Mutating a nanobody against a bacterial Dabb family protein

The target is a bacterial Dabb family protein: MFIHNVYFWLAIGLDNEAIVAFEEGLESLCQSPPVKSGYYGTPADTHRDVVVNNYSYGMVLIFDDKAGQDAYQVGEVHQCFVAQHMSKWERVVVYDIQTQ

The starting nanobody, numbered sequentially like the target rather than by an antibody scheme: EVQLQASGGGLVQAGGSLRLSCAASGRTSGEIYDAWFRQAPGKEREFVTAIAANSDFKSYTDSVKGRFTISRDNAKNTVYLEMNSLKPEDTAVYYCATFVFDLNPEEDSLRAKKYWGQGTQVTVSS

Predicted structure:
Amino acid sequence: MFIHNVYFWLAIGLDNEAIVAFEEGLESLCQSPPVKSGYYGTPADTHRDVVVNNYSYGMVLIFDDKAGQDAYQVGEVHQCFVAQHMSKWERVVVYDIQTQ
Amino acid sequence: EVQLQASGGGLVQAGGSLRLSCAASGRTSGEIYDAWFRQAPGKEREFVTAIAANSDFKSYTDSVKGRFTISRDNAKNTVYLEMNSLKPEDTAVYYCATFVFDLNPEEDSLRAKKYWGQGTQVTVSS
């Protein structure tokens, strides 16, 4: 499997309408055809020193293989998401996992 | 650094047309989208349309599909917005923008750099 992990830090001062639209965008990504399973959320209430919990949203997309991730990257749902919501981001971090 | 100059706004009757231009100058690296946003009085800036830097991909917000067309002239380094069948609800200040990924390998992050032009007013009277 190929597991695509994305963490977003959003701009301060986004209104509720902008946040709802962003969440609907994340839901659309999770449902997009190459994605086998997708989940998104906010930082869990955990506070050990090793826990990074200062991001706004995290998203996990699971693909059968790297080819699925590559197809997702150039897909219309992903491109629309970036075009429509990139103005809301300050920082993005990506961790891609290839399972054994 | 990128500098953007938007122009072409004005007053038009409902059903009319306008063409906005956004001329870019300065260096860009990692550009991924050019876009138009708009801001009506008392509202937040909202996405209108974008065109990918490296393909013919275009995205439009639903309320403008079929009426607005984004295009790029690479020779002039200019992005256009052709607005047809204008409605009073299209009244806003229109902003052009360029979005660039700034990879910082020492921070292990991508910073989304956003370059905004000064707005151009579009007013659609009934």
């Amino acid at each position: 499997m190929f597991i695509h992990n994305v963490y977003f830090w959003l701009a301060i001062g986004l209104d509720n309408e902008a946040i709802v639209a962003f969440e609907e965008g994340l839901e659309s990504l999770c449902q997009s055809p190459p994605v086998k399973s997708g989940y998104y959320g906010t930082p869990a209430d955990t506070h050990r020193d090793v826990v990074v919990n200062n991001y706004s949203y995290g998203m996990v997309l699971i693909f059968d293989d790297k080819a699925g991730q590559d197809a997702y990257q150039v897909g219309e749902v992903h491109q629309c998401f970036v075009a429509q919501h990139m103005s809301k981001w300050e920082r993005v971090v990506v961790y891609d996992i290839q399972t054994q | 650094e990128v500098q953007l100059q938007a122009s072409g706004g004005g007053l038009v009757q409902a059903g009319g047309s306008l063409r906005l231009s956004c001329a870019a100058s300065g260096r860009t690296s990692g550009e991924i989208y050019d876009a138009w946003f708009r801001q009506a009085p008392g509202k937040e800036r909202e996405f209108v349309t974008a065109i990918a830097a490296n393909s013919d991909f275009k995205s439009y917000t639903d309320s403008v599909k079929g009426r607005f067309t984004i295009s790029r002239d690479n020779a002039k380094n200019t992005v256009y917005l052709e607005m047809n069948s204008l409605k009073p609800e299209d009244t806003a200040v229109y902003y052009c923008a360029t979005f660039v990924f700034d990879l910082n390998p020492e921070e292990d992050s991508l910073r989304a750099k956003k370059y905004w032009g000064q707005g151009t007013q579009v007013t659609v009277s009934s």

All structures and binding changes here come from computer prediction, and none has been measured in the lab.

Trial 1. The binder's F99, in CDR3, rests against M86 and S87 on a target helix. What happens on mutating F to H at position 99?

Result: The variant ranks lower than its parent, the best design so far, and is dropped. It cannot be placed on the target with confidence, so its contacts are unknown. Histidine is smaller and more polar than phenylalanine, and probably a poorer partner for the greasy methionine.

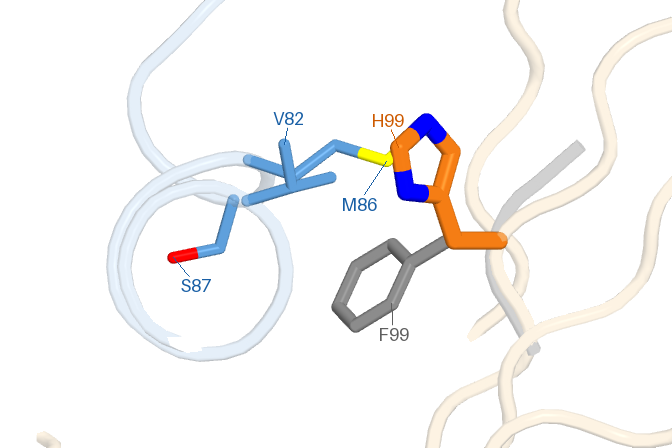
F to H at position 99, laid onto the parent's pose near target V82, M86 and S87, with the old side chain gray, the new one orange and target residues blue. Each close-up shows one of several predicted models, with close polar atoms joined by dashes; the description keeps to bonds found in a majority of the models.

Trial 2. Also in CDR3, F101 lies against the target's M86 and W89. How does F to L at position 101 fare?

Result: This is a predicted gain, and the variant becomes the parent. Leucine reaches the same target residues, so the contacts do not explain the improvement, though they suggest that this hydrophobic patch can accept a side chain without a ring.

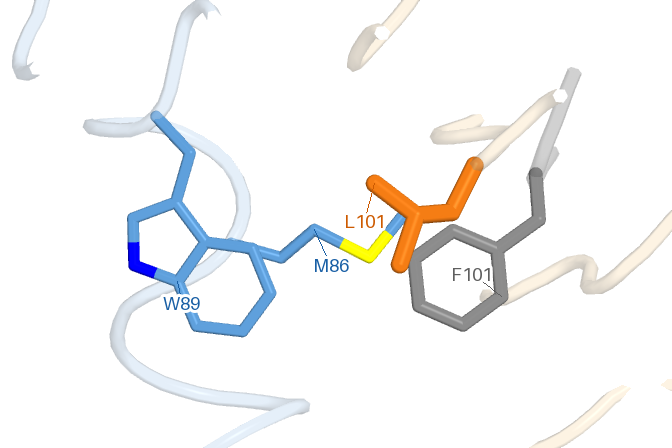
F to L at position 101, with target M86 and W89.

Trial 3. In CDR2, F57 spans the target's helical residues E76, Q79 and C80. What does F to S at position 57 do?

Result: The mutation is predicted to be deleterious and is not kept. Serine reaches only Q79, although the binder's S59 picks up contact with C80. A small polar group likely leaves bare much of the helix surface that the ring covers.

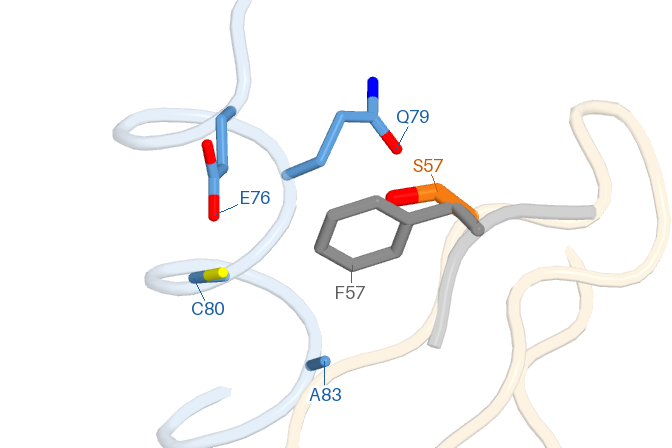
F to S at position 57, with target E76, Q79, C80 and A83.

Trial 4. S59 in CDR2 hydrogen bonds to the target's Q84. In CDR3, V100 grazes target M86, and S109 touches and hydrogen bonds to target R91. What follows from S to R at position 59, V to L at position 100 and S to P at position 109 together?

Result: A large predicted loss leaves the parent in place, and no reliable binding arrangement emerges. Proline has no hydroxyl to offer R91 and restricts the loop, while arginine may be too long for the space by Q84. The blame cannot be assigned to any one mutation.

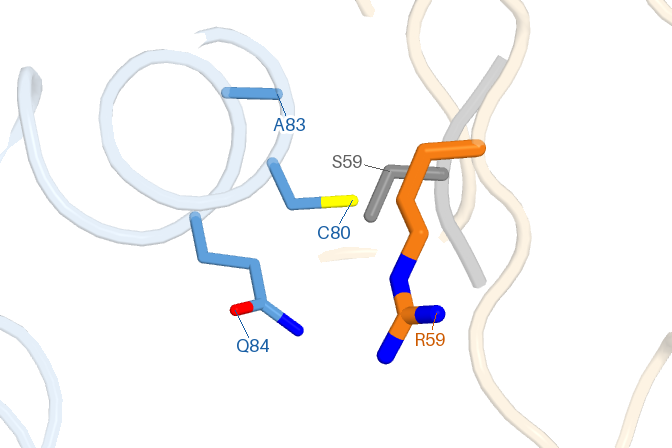
S to R at position 59, with target C80, A83 and Q84.

Trial 5. The backbone of L110, in CDR3, hydrogen bonds to the backbone of V92 on a target strand. What is the effect of L to E at position 110?

Result: The variant ranks lower and is set aside. E110 makes no lasting target contact, and the salt bridge from binder E107 to target R91 disappears. Elsewhere the binder gains contacts with Q79 and S87 but loses some with A83 and W89. A charged side chain may unsettle this stretch of loop, which would show how a backbone bond can depend on the side chain attached.

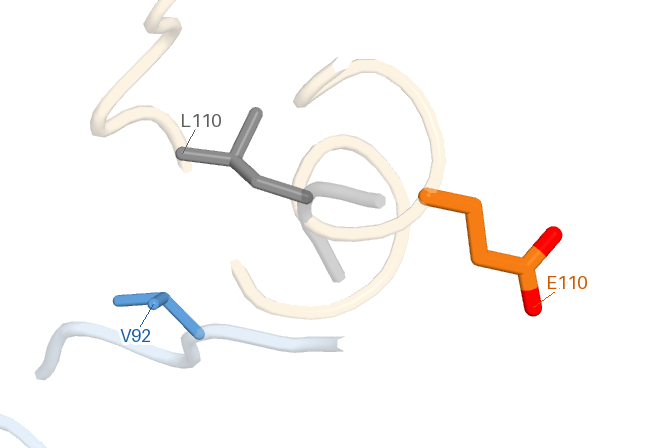
L to E at position 110, with target V92.

Trial 6. A112 in CDR3 touches the target's W89 and shares a backbone hydrogen bond with target E90. What comes of A to I at position 112?

Result: The mutation is predicted to be beneficial and joins L101 in the new parent. Isoleucine preserves both interactions and also leans against E90. The binder's Y33 gains contact with M86, while L101 loses W89. The larger hydrophobic side chain probably fills space beside the tryptophan that alanine leaves open.

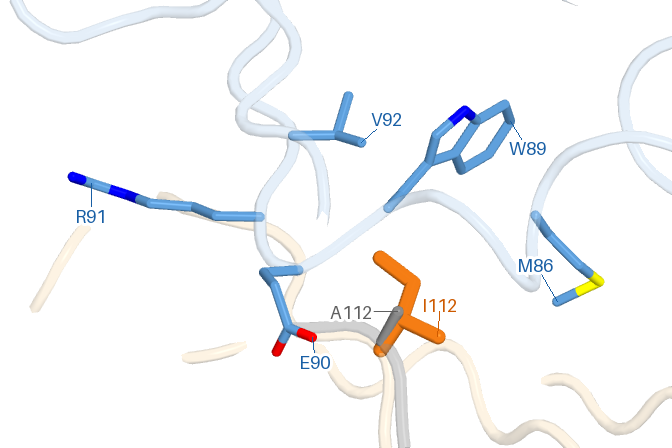
A to I at position 112, with target M86, W89, E90, R91 and V92.

Trial 7. E31 in CDR1 has no consistent contact with the target. What happens when its charge is reversed by E to R at position 31?

Result: The prediction is a loss, so E31 stays. Arginine does not engage the target either, yet binder F57 loses target E76, and binder I32 touches target M86 while L101 no longer does. The effect may be indirect, through the shape of the loops, but the contacts give no clear cause.

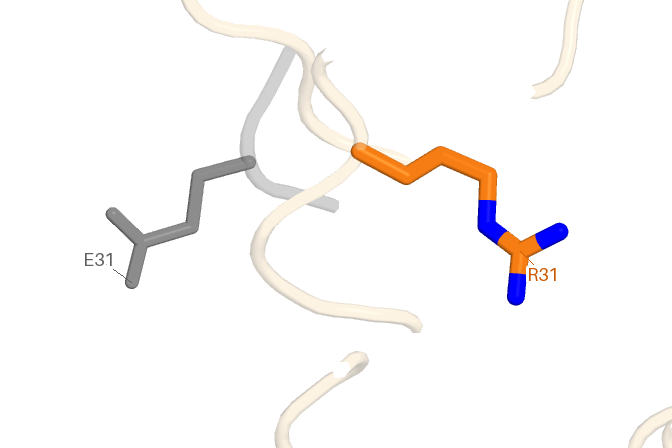
E to R at position 31, with no target residue near enough to be drawn.

Trial 8. K58 in CDR2 makes no regular target contact, F99 covers target M86 and S87, and L110 bonds through its backbone to target V92. How does the parent respond to K to T at position 58, F to I at position 99 and L to I at position 110?

Result: The combination ranks far lower and is discarded. T58 stays out of contact and I110 keeps the backbone bond, but I99 touches M86 without reaching S87. The shifts at binder I32, F57 and L101 seen in trial 7 recur. Losing the ring at 99 is a plausible cause, though it is not isolated here.

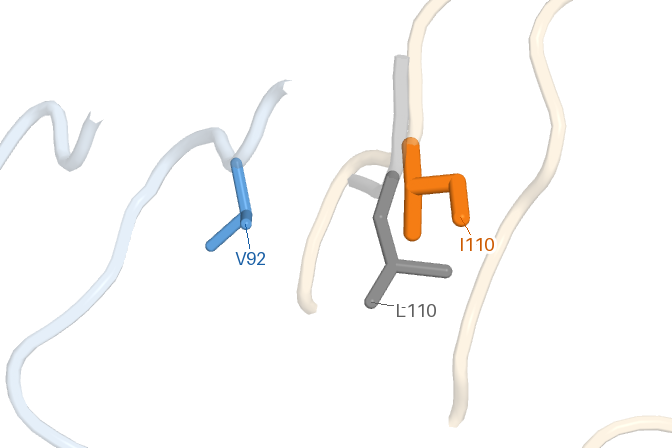
L to I at position 110, with target V92.

Trial 9. F57 covers target E76, Q79 and C80, while I112 touches target W89 and E90 and bonds to the E90 backbone. K114 in CDR3 lies against target S87, hydrogen bonds to the backbones of S87 and W89, and forms a salt bridge with E90. What do F to T at position 57, I to V at position 112 and K to R at position 114 do together?

Result: They are predicted to be strongly deleterious, and none is kept. R114 reproduces the lysine's interactions, but T57 reaches only Q79, and V112 touches M86 and W89 while losing E90 and its backbone bond. The binder's framework F37 also leaves S87, while A50 and S59 settle against A83 and C80. The shortened side chains at 57 and 112 are the likelier culprits.

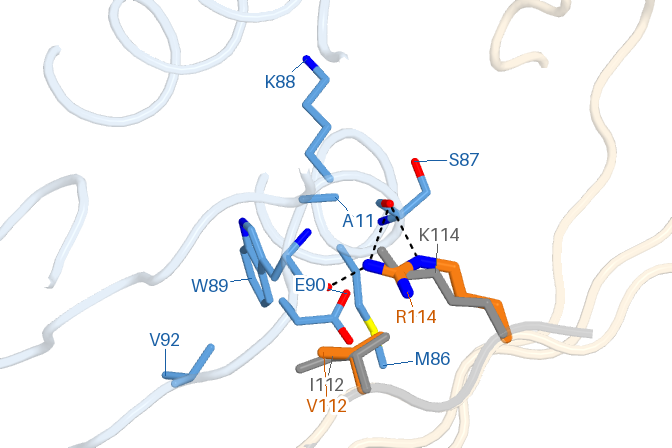
K to R at position 114 and I to V at position 112, with target A11, M86, S87, K88, W89, E90 and V92.

Trial 10. S55 in CDR2 only brushes the target's Q79. What does S to T at position 55 change?

Result: The mutation is predicted to be neutral, and the parent stands. Threonine touches Q79 just as lightly, so its extra methyl group seems to matter little at this edge of the interface.

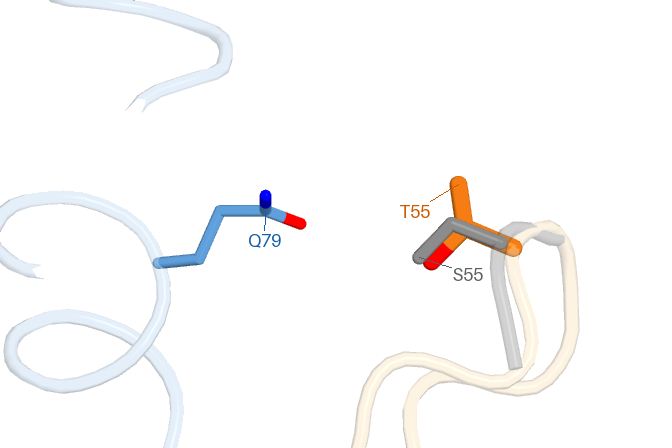
S to T at position 55, with target Q79.

Trial 11. F57 sits on target E76, Q79 and C80, E107 in CDR3 lightly touches target R91, and L110 bonds to the target's V92 backbone. What is the outcome of F to W at position 57, E to D at position 107 and L to I at position 110?

Result: The variant ranks lower and is not carried forward. D107 forms a salt bridge with R91, and I110 keeps its bond while nestling against V92. W57 retains Q79 and C80 but trades E76 for A83, which the binder's Y33 loses. The larger ring may crowd its neighbor, though the mutations cannot be separated. New contacts alone do not guarantee a better prediction.

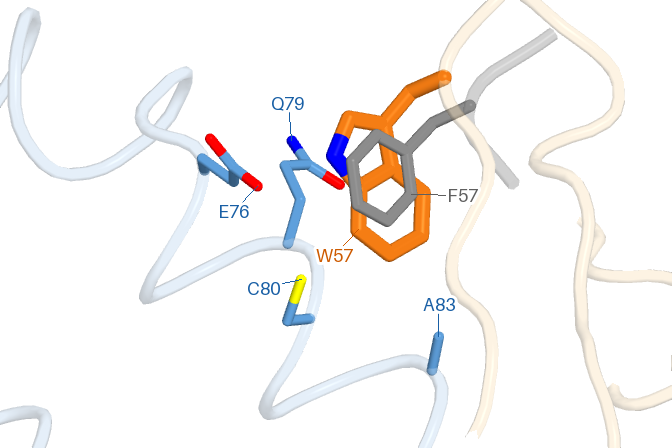
F to W at position 57, with target E76, Q79, C80 and A83.

Trial 12. A50 in CDR2 makes faint contact with A83 on the target helix. How does A to R at position 50 turn out?

Result: The predicted loss is large, and alanine stays. The model finds no trustworthy placement for the variant. A long, charged side chain probably has neither room nor an acidic partner where the binder comes so close to the helix.

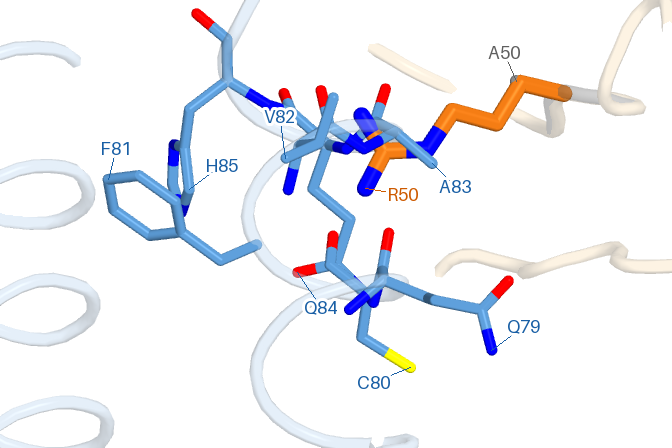
A to R at position 50, laid onto the parent's pose, with target residues Q79 through H85.

Trial 13. T28 in CDR1 forms no persistent contact with the target. What is the effect of T to A at position 28?

Result: The variant ranks about level with the parent and is not adopted. Alanine also stays clear of the target, which suggests that the threonine contributes little to the modelled interface.

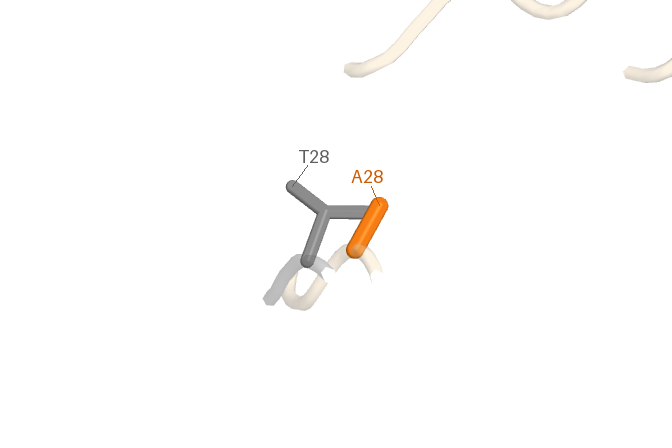
T to A at position 28, with no target residue near enough to be drawn.

Trial 14. Y33 in CDR1 lies across the target's V82, A83 and M86. What happens with Y to K at position 33?

Result: The mutation is predicted to be strongly deleterious and is dropped. The complex becomes too uncertain for its contacts to be read. Lysine likely fails to replace the broad ring, and brings a charge to a nonpolar face of the helix.

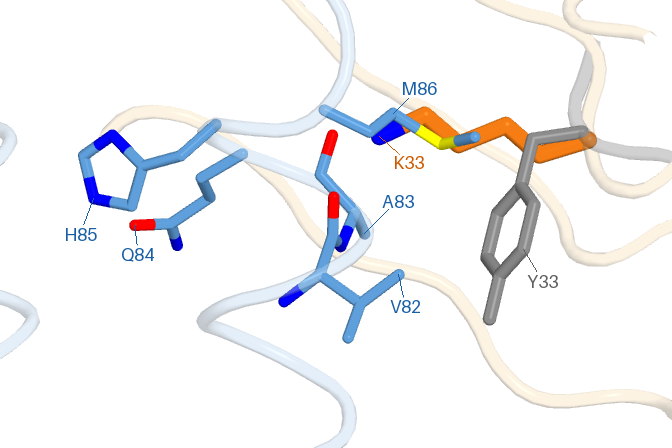
Y to K at position 33, laid onto the parent's pose, with target V82, A83, Q84, H85 and M86.

Trial 15. In the parent, S55 skims target Q79, L101 touches target M86, and L110 bonds to the target's V92 backbone. What comes of S to T at position 55, L to F at position 101 and L to I at position 110?

Result: This is a large predicted gain, and all three mutations enter the new parent. T55 and I110 keep their predecessors' contacts, while the restored F101 reaches V82, M86 and W89. That wider coverage may help, and isoleucine's branched side chain may favor an extended backbone beside the strand. Neither is isolated, and T55 alone was neutral. Since leucine ranked higher in trial 2, the preferred residue at 101 may depend on neighbors such as I112.

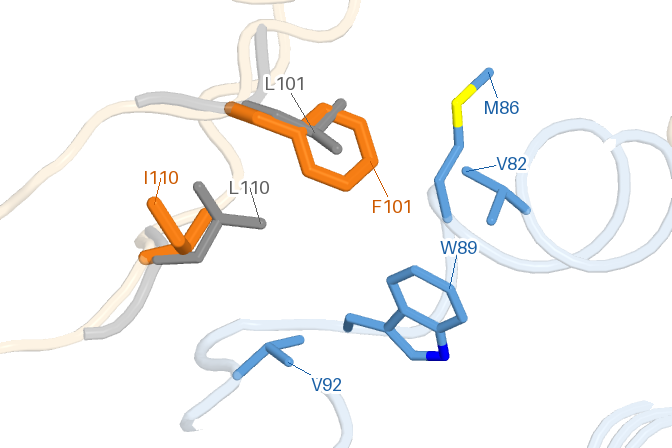
L to I at position 110 and L to F at position 101, with target V82, M86, W89 and V92.

Trial 16. S59 touches target C80 and hydrogen bonds to Q84. S109 touches and hydrogen bonds to target R91, and R111 in CDR3 lies against that same arginine despite their like charges. What follows from S to K at position 59, S to E at position 109 and R to I at position 111?

Result: The variant ranks far lower, so the parent is retained. E109 forms a salt bridge with R91 and I111 stays against it, but binder E107 loses its own bridge there. K59 touches C80 and A83 without bonding to Q84. Binder F57 loses E76, while I112 gains side contact with E90. One salt bridge apparently just replaces another, and lysine may fit poorly by the helix, though no single cause is established.

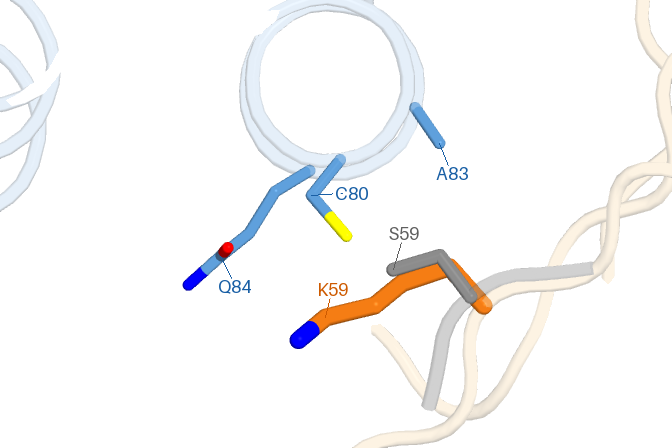
S to K at position 59, with target C80, A83 and Q84.

Trial 17. F57 covers target E76, Q79 and C80, F99 covers target M86 and S87, and R111 rests against target R91. How do F to L at position 57, F to L at position 99 and R to Q at position 111 fare?

Result: Together they give a large predicted loss and are not kept. L57 loses C80, L99 keeps the ring's partners, and Q111 only grazes E90 and R91. New contacts from binder Y33, A50 and I112 to target Q79, A83 and M86, respectively, do not compensate. The leucines may cover the helix less fully, and R111 may offer useful packing despite its charge, but these effects are entangled.

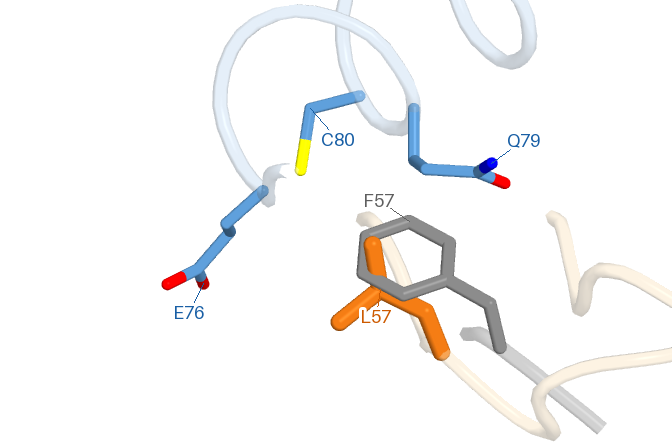
F to L at position 57, with target E76, Q79 and C80.

The best design comes from trial 15. It ranks far higher than the start, has a confidently predicted interface, and carries S to T at position 55, L to I at position 110 and A to I at position 112.

Final sequence: EVQLQASGGGLVQAGGSLRLSCAASGRTSGEIYDAWFRQAPGKEREFVTAIAANTDFKSYTDSVKGRFTISRDNAKNTVYLEMNSLKPEDTAVYYCATFVFDLNPEEDSIRIKKYWGQGTQVTVSS

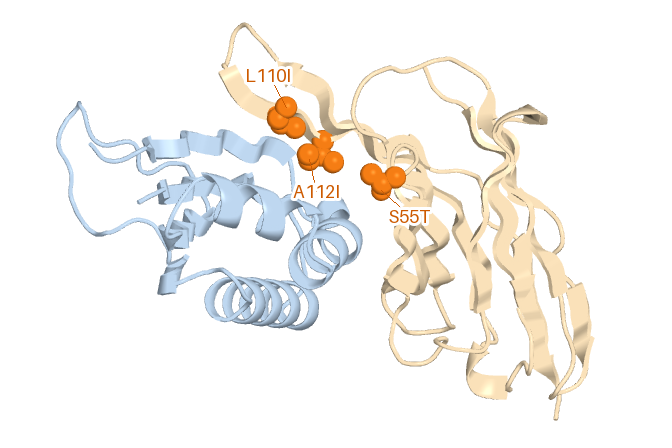
The whole final complex, with the target pale blue, the binder pale orange and the side chains that differ from the start as orange spheres.

Along the target's helical surface from E76 to S87, the predictions favor aromatic cover from the binder's Y33, F57 and F99, supported in the model by framework F37 and F47. Position 101 suits a hydrophobic side chain near target M86 and W89, phenylalanine in the best design. Small residues seem to suit the spaces between the rings, with binder A50 near target A83 and binder S59 bonding to target Q84.

At the target's strand, the predictions favor isoleucines at binder positions 110 and 112, with backbone bonds to target V92 and E90, although only I112 shows a gain on its own. Polar partners complete the modelled site: binder E107 and S109 meet target R91, and binder K114 meets target E90 and the backbones of S87 and W89.

The predictions argue against small or polar replacements for the rings at binder positions 33, 57 and 99, and against arginine at 31 or 50 and glutamate at 110. On the weaker evidence of combined mutations, they also disfavor long basic residues at 59 and replacing R111 merely to remove a like charge.